# A nanobody against a winged helix-turn-helix regulator

A glutamine at the end of a helix, just where the chain turns into a loop, lies at the centre of the site examined here. It is flanked by a valine and a proline on one side and by several arginines on the other. The target is a winged helix-turn-helix transcriptional regulator from Alphaproteobacteria, possibly a single domain of it, and the binder is a nanobody. Nothing has been tested at the bench: all structures and all effects on binding are a model's predictions.

Target sequence: MNSEAGSVSIDGVLRALADPTRRQLYERLVRSEASIARLTEQVPISQPAVSQHIAALRAAGLLRERRQGRSTFYRADPKDLSPLIDWIARQDAFWRDALVRLDTLLSEEDQ

Starting nanobody: DVQLQASGGGSVQAGGSLRLSCVASQNIDDFLSVGWYRQVPGSQRERVALIMNDQTAYAGSVEGRFTISRDNAKNSIYLQMNNLKPEDSAVYYCRADGDDDYWGQGTQVTVSS

Here is the predicted structure of the unmutated complex.
Amino acid sequence: MNSEAGSVSIDGVLRALADPTRRQLYERLVRSEASIARLTEQVPISQPAVSQHIAALRAAGLLRERRQGRSTFYRADPKDLSPLIDWIARQDAFWRDALVRLDTLLSEEDQ
Amino acid sequence: DVQLQASGGGSVQAGGSLRLSCVASQNIDDFLSVGWYRQVPGSQRERVALIMNDQTAYAGSVEGRFTISRDNAKNSIYLQMNNLKPEDSAVYYCRADGDDDYWGQGTQVTVSS
Repeated sequence: MNSEAGSVSIDGVLRALADPTRRQLYERLVRSEASIARLTEQVPISQPAVSQHIAALRAAGLLRERRQGRSTFYRADPKDLSPLIDWIARQDAFWRDALVRLDTLLSEEDQ
Repeated sequence: DVQLQASGGGSVQAGGSLRLSCVASQNIDDFLSVGWYRQVPGSQRERVALIMNDQTAYAGSVEGRFTISRDNAKNSIYLQMNNLKPEDSAVYYCRADGDDDYWGQGTQVTVSS
């Protein structure tokens, strides 16, 4: 249901960032924009491989594009990870609440 | 600021070996990749070796003779150069690739025939 809103989905984010190389490219693009050509200069993998990683990040909604002349520059904004961040936050709140209830219950039984 | 300090250069006879070292002032995992470049006066720097996680690439002229490695605990990058040839003589620079390019000071390698 939530994926029909056209927003970045947690499944998409998790699949896109599961690959260590793609995750490192993502992190590089958080710091500053780069073209595929520039990224290819910086890594030991081929340009077709870089292009495939970029395409996967784009498909997951994790990249922004800026065109200048014939070049396309990509950047990443960590705010686009919000579905993952929100999911983690819900798990943390759940466990904090569960631990508080357990602590309370154990304290009452000791009395 | 990132600082890279290269060492291990020197003079050696053809067929010999040298090991270059580069120590970074911060965790090398913070960079996209790290590597070694070399430059002969009057030419552009050329990429010799690059490492990203456990993936490596080498210039064709050094493949099979040079090995790049890293030790994250020591924030260090190494280049083992075996079977050196006179054409390997150059200033070698370590480099860390991130949002900006960071270079070490060069270390001279001279291979005599």

Residues are numbered sequentially along each chain, without an antibody numbering scheme. The central glutamine is target Q42, followed by V43 and P44. The nanobody's CDR1 reaches between this stretch and the helix carrying target T21, Q24 and R28. CDR2 covers V43 and P44, framework R47 hydrogen-bonds to the target backbone, and CDR3 faces target Q42, R31 and R38. Every mutation is in the nanobody, and each design is made from and compared with the reference, the best design up to that point.

## CDR1 and CDR2 beside the target loop

The first design carries M52W, replacing a CDR2 methionine that rests against target T21, Q24, V43 and P44. It is predicted to bind worse, and the starting sequence remains the reference. The tryptophan keeps those partners and adds target L25, while new polar contacts form with target Q24 and R38. However, nanobody L32 loses its hold on target Q24, L25 and V43, so the large ring probably gains its place at the leucine's expense.

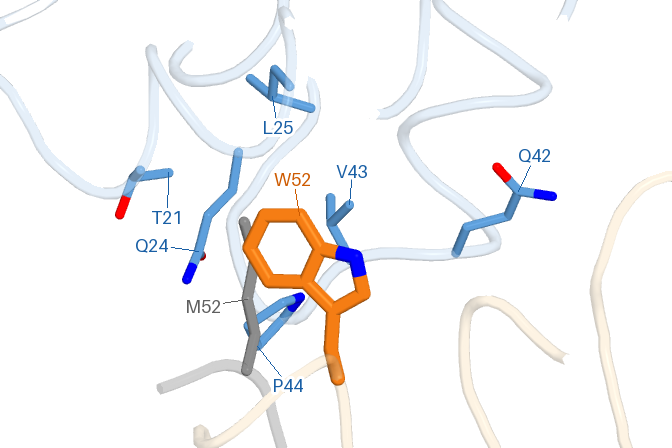
M52W beside target T21, Q24, L25, V43 and P44, with the old side chain in gray, the new one in orange and target residues in blue. Dashes in these pictures mark polar contacts in a single prediction; the description keeps to bonds found in a majority of the models.

The next design combines S33R, G98A and D101N. Nanobody S33 hydrogen-bonds to the backbone of target Q42, the backbone of G98 bonds to the same glutamine, and D101 forms a salt bridge with target R38. The modelled interaction gets much weaker, with no reliable placement of the nanobody. Crowding around Q42 and the loss of a negative charge are both plausible causes.

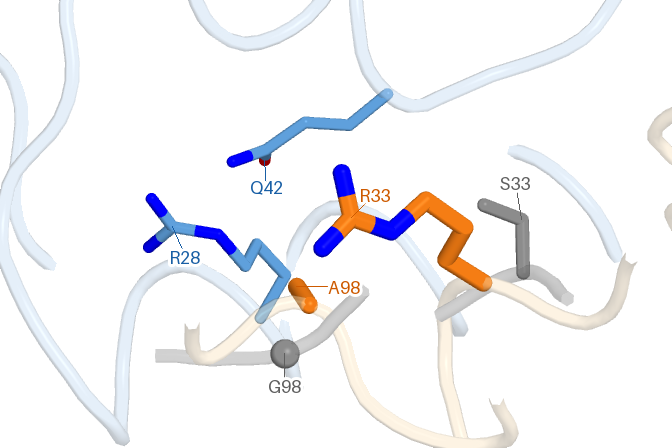
S33R and G98A with target R28 and Q42.

T56A shortens a CDR2 residue that only grazes target P44. Predicted binding is essentially unchanged, and the mutation is not kept. Alanine grazes the proline just as lightly, suggesting that the threonine's hydroxyl and methyl groups contribute little.

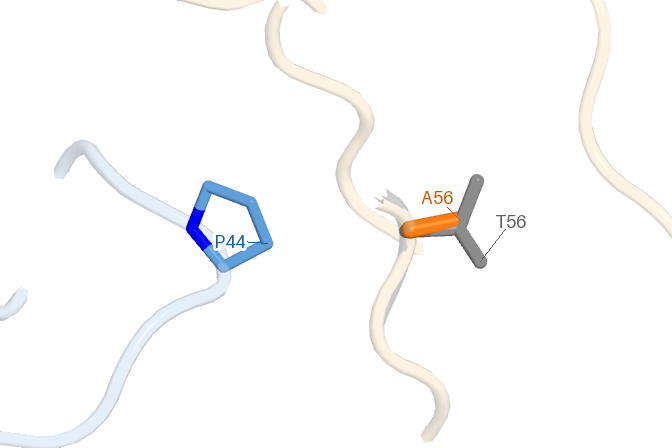
T56A next to target P44.

S33H changes only the serine bonded to the backbone of target Q42. This design underperforms badly in silico and has no dependable binding mode. A short hydroxyl side chain can reach a backbone group where two chains approach closely, whereas an imidazole ring probably cannot fit.

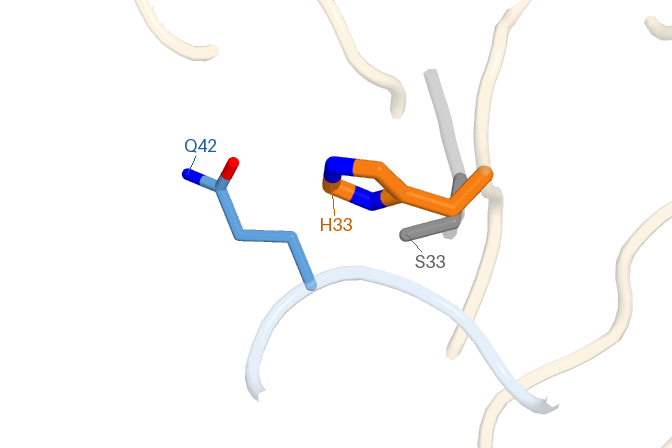
S33H next to target Q42.

S33T, A57L and G98A together enlarge the two small residues bonded to target Q42 and the alanine lying against target P44. The design is predicted to bind far worse, and the model cannot settle on a complex. Threonine retains a hydroxyl, but all three mutations add bulk at close contacts, and any of them could be responsible.

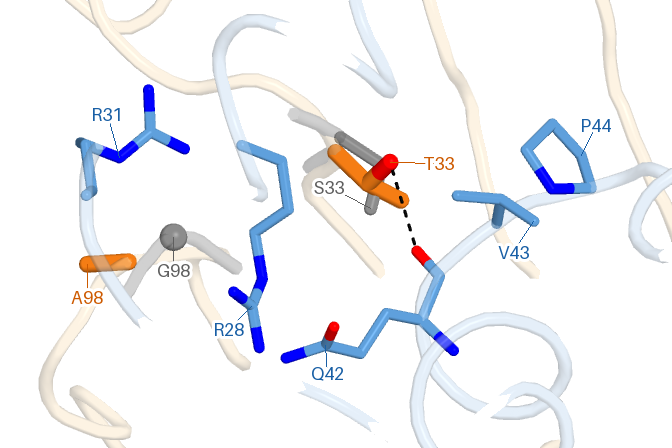
S33T and G98A among target R28, R31, Q42, V43 and P44.

## The groove and its polar rim

L32R, D97S and D101S come next. Nanobody L32 nestles among target Q24, L25, R28, Q42 and V43, while D97 leans on Q42 and D101 pairs with R38. The modelled interaction weakens sharply, leaving the nanobody's position uncertain. The design puts a positive charge in a partly hydrophobic groove and removes two acids near target arginines. Either change could be costly.

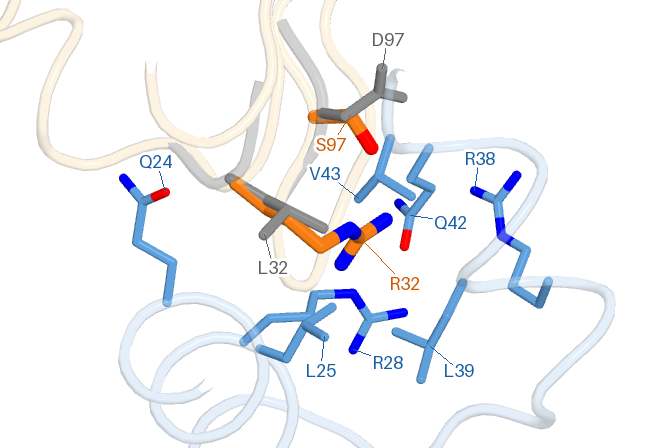
L32R and D97S, laid onto the earlier design's pose, with target Q24, L25, R28, R38, Q42 and V43.

Another design pairs L50F, at a CDR2 leucine covering target V43 and P44, with D99E, at a CDR3 aspartate touching target R31. It underperforms the reference in silico and yields no trustworthy complex. Since D99E conserves charge, the phenyl ring is a reasonable suspect, although the two effects cannot be separated.

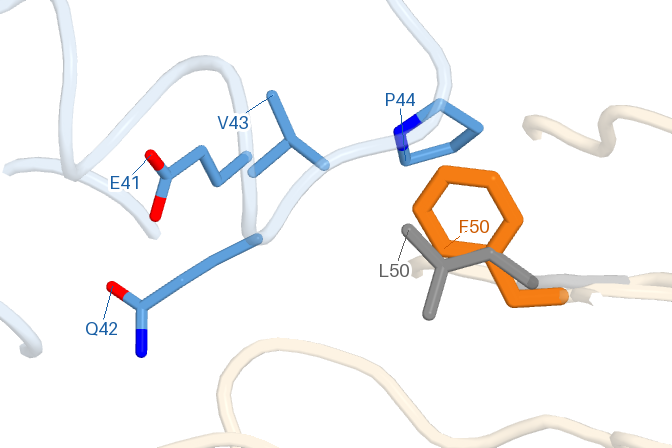
L50F with target E41, Q42, V43 and P44.

N53F and T56Y introduce aromatic rings into CDR2, where the asparagine hydrogen-bonds to target Q24 and the threonine brushes target P44. Predicted binding is worse, and the pose becomes uncertain. Phenylalanine cannot supply the asparagine's hydrogen bond, and the tyrosine may be too bulky for its place, but neither is tested alone.

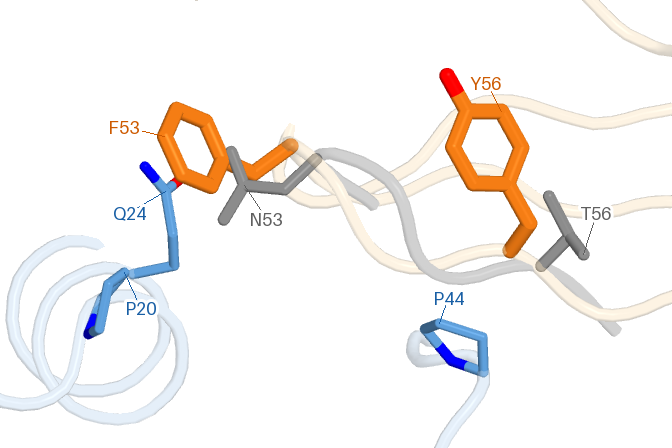
N53F and T56Y near target P20, Q24 and P44.

D29S alters a CDR1 residue with no consistent partner on the target, and the accompanying D101E lengthens the acid paired with target R38. The modelled interaction gets stronger, so this design becomes the reference. E101 keeps the salt bridge, S29 still makes no lasting contact, and nanobody D99 leaves target R31. Glutamate may reach the arginine more comfortably, but the contacts do not show which mutation helps.

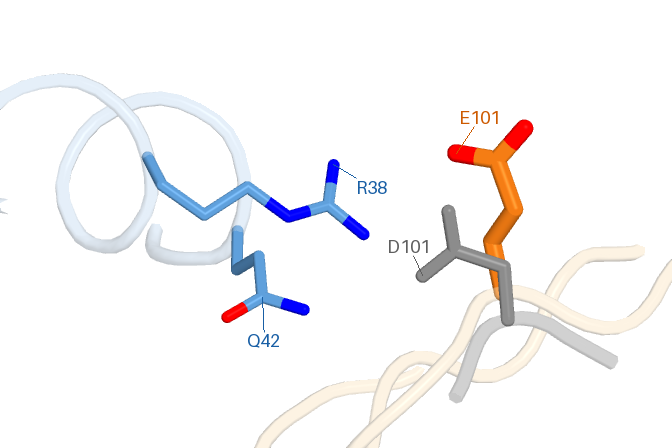
D101E with target R38 and Q42.

## The hydrophobic patch at target V43 and P44

In the new reference, nanobody M52 touches target L25 as well as T21, Q24, V43 and P44. M52L replaces it with a side chain of similar volume. The design is predicted to bind much worse and lacks a well-defined pose. Leucine is hydrophobic too, so its shorter, branched shape is the likely difficulty.

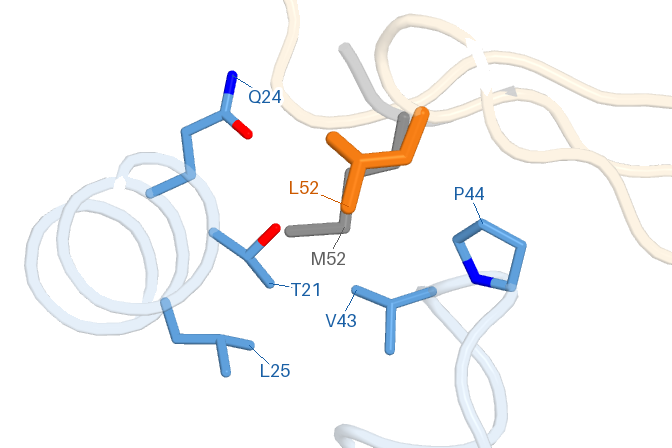
M52L among target T21, Q24, L25, V43 and P44.

M52F puts a phenyl ring in place of the same methionine, between the target's helix and loop. Again the modelled interaction is far weaker, with no convincing arrangement of the chains. Size alone cannot explain this, because the larger tryptophan cost less in the starting design. All three substitutions fit the inference that this space suits a flexible, unbranched side chain.

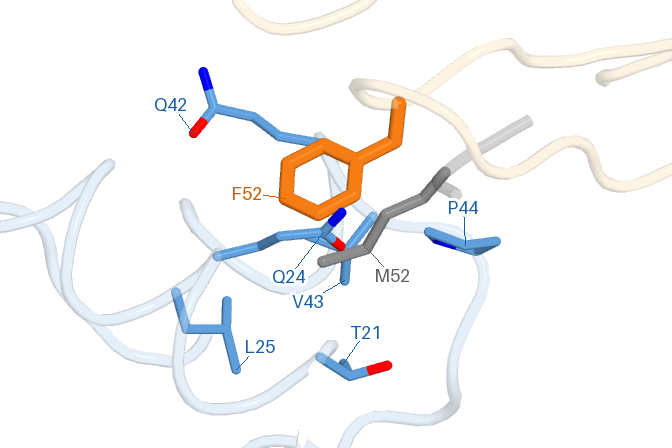
M52F among target T21, Q24, L25, Q42, V43 and P44.

L50I shifts the branch point of the side chain covering target V43 and P44. This design outperforms the reference in silico and replaces it. Isoleucine keeps both partners, and the backbone of nanobody D99 gains a hydrogen bond to target R28. A closer fit on the patch may let the whole nanobody seat differently, which would account for a new bond in CDR3.

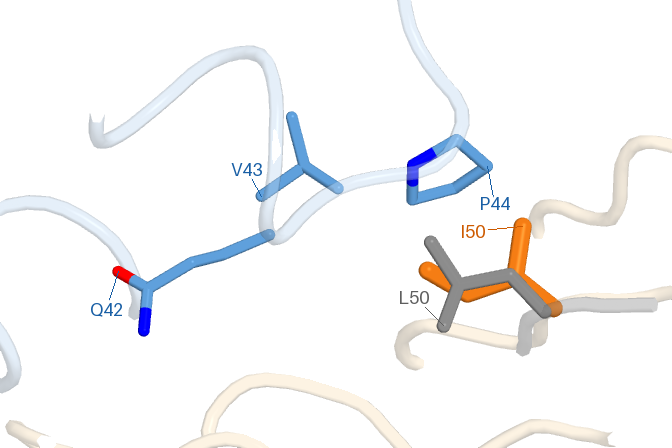
L50I with target Q42, V43 and P44.

S33K exchanges the serine bonded to the backbone of target Q42 for a long, positively charged residue. Predicted binding falls steeply, and no orientation is credible. Lysine can donate hydrogen bonds, but its amine probably lies too far from the main chain to stand in for the serine's hydroxyl.

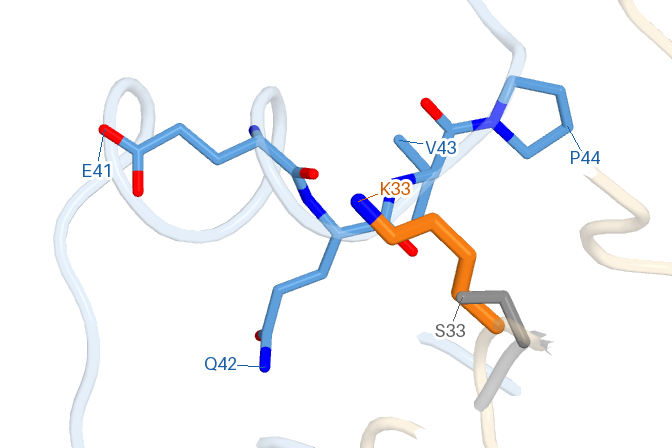
S33K, laid onto the earlier design's pose, with target E41, Q42, V43 and P44.

S33L removes that hydroxyl again, while I50L restores the original residue over target V43 and P44. The design underperforms by a wide margin in silico and cannot be positioned reliably. It differs from the previous reference, which bound in a defined pose in the model, only by S33L. That implicates leucine 33, probably through its bulk and its lack of a hydrogen-bonding group.

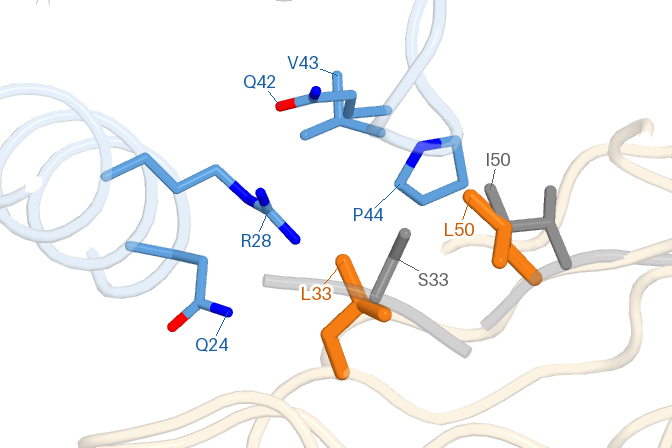
I50L and S33L with target Q24, R28, Q42, V43 and P44.

I50V and M52Q change two residues that cover target V43 and P44, and D99W changes the one whose backbone bonds to target R28. The modelled interaction gets much weaker, and the pose is unresolved. A smaller valine and a polar glutamine may leave the patch poorly covered, though the tryptophan could also contribute.

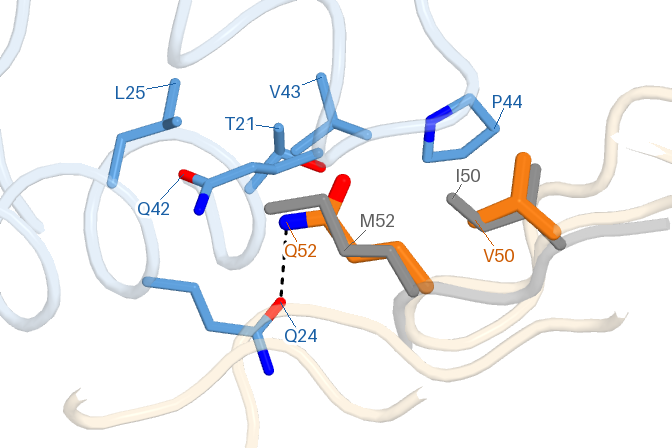
M52Q and I50V with target T21, Q24, L25, Q42, V43 and P44.

## Along the target's arginines

R95K, G98R and D99Y all fall in CDR3. Nanobody R95 sits near the like charge of target R38, while the backbones of G98 and D99 bond to target Q42 and R28, respectively. The design is predicted to bind better and becomes the reference. Y99 keeps the bond to R28 and also lies against target R31 and S32. K95 remains near R38, and R98 gives up the bond to Q42 and approaches R31, another like charge. The tyrosine's added surface may outweigh that repulsion, but no single mutation can be credited.

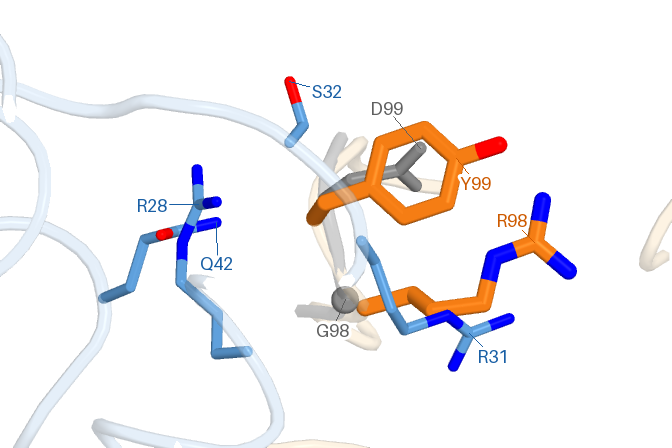
D99Y and G98R with target R28, R31, S32 and Q42.

A further design combines F31P, L32F and D97L. Nanobody F31 skims target Q24, L32 fills the groove between target Q24, R28, Q42 and V43, and D97 now hydrogen-bonds to Q42. In silico, it underperforms severely. The pose changes: P31 engages Q24, F32 retains only a glancing contact there, and L97 lies against R28 and Q42 without the hydrogen bond. Nanobody Y37 and R47 bond to target E41 and I50 meets Q42, but Y99 loses target R28 and S32. The new contacts apparently cannot make up for the vacated groove and the lost bonds.

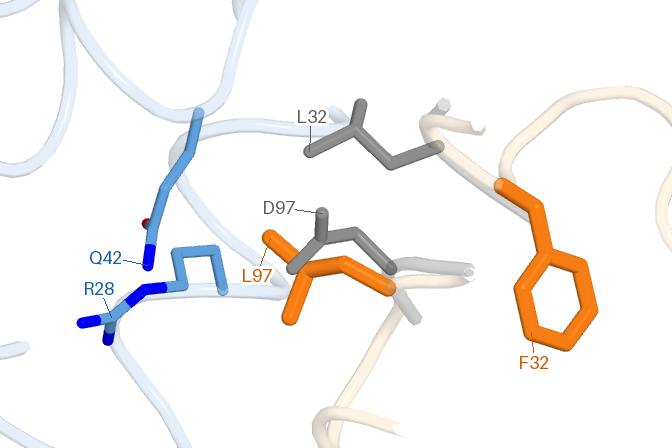
L32F and D97L with target R28 and Q42, the old binder laid onto the new pose.

F31M, I50E and R98P alter the residue skimming target Q24, the isoleucine over target V43 and P44, and the arginine near target R31. Binding is predicted to be far worse, with no clear docking geometry. Burying a carboxylate against a hydrophobic patch is generally costly, and proline may also distort CDR3, so the cause remains open.

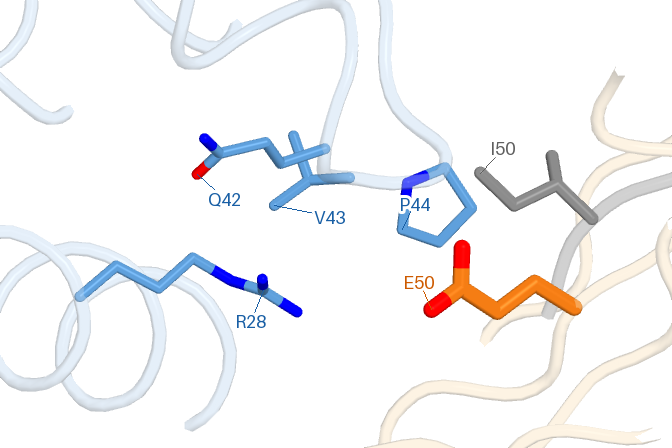
I50E with target R28, Q42, V43 and P44.

L32Y changes only the leucine held among target Q24, R28, Q42 and V43. The modelled interaction weakens greatly, and the model finds no placement it can support. Together with the designs containing arginine or phenylalanine here, this suggests that the groove suits a compact aliphatic side chain.

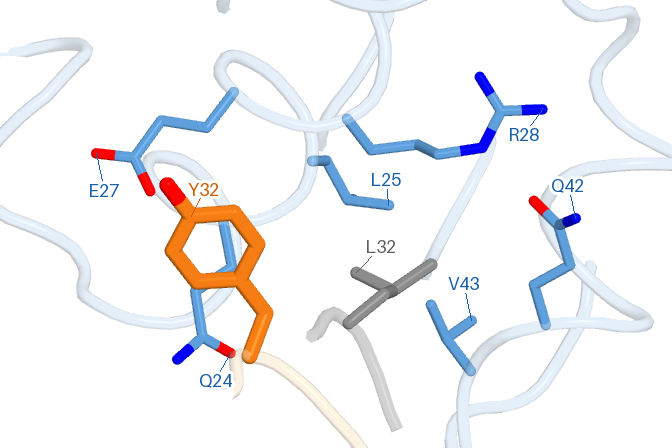
L32Y among target Q24, L25, E27, R28, Q42 and V43.

## The interface as a whole

The best design carries D29S, L50I, R95K, G98R, D99Y and D101E. It is predicted to bind far better than the starting nanobody, although its modelled interface is only moderately confident.

Final nanobody: DVQLQASGGGSVQAGGSLRLSCVASQNISDFLSVGWYRQVPGSQRERVAIIMNDQTAYAGSVEGRFTISRDNAKNSIYLQMNNLKPEDSAVYYCKADRYDEYWGQGTQVTVSS

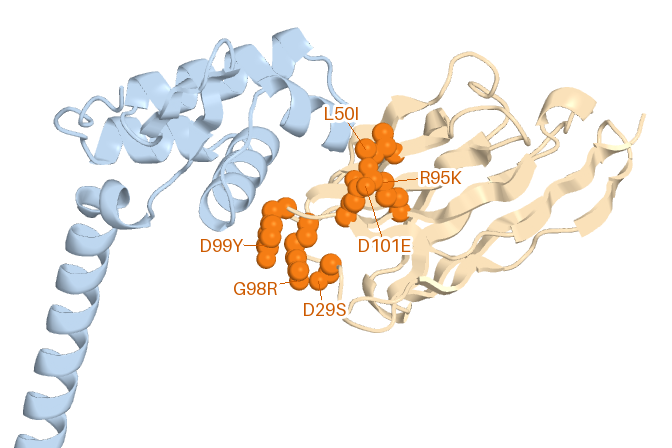
The final complex, with the target in pale blue, the nanobody in pale orange and side chains that differ from the start as orange spheres.

The predictions favor a closely fitted core around target Q42, V43 and P44. The nanobody is best served by leucine at position 32 in the groove, serine at 33 against the Q42 backbone, isoleucine at 50 on the hydrophobic patch and flexible methionine at 52. Around them, the best design keeps A57 against target P44, and hydrogen bonds from N53, Q55, R47 and D97 to target Q24, T21, V43 and Q42, respectively.

At the rim, the predictions favor an acid at nanobody position 101 facing target R38. They also accommodate tyrosine at 99 against target R31 and S32, with basic residues at 95 and 98, although these are only tested in combination. The changes to avoid are larger side chains at 33, aromatic rings at 32 or 52, and branching at 52. Charged residues in the groove or on the hydrophobic patch also look unfavorable, on the less direct evidence of combined mutations.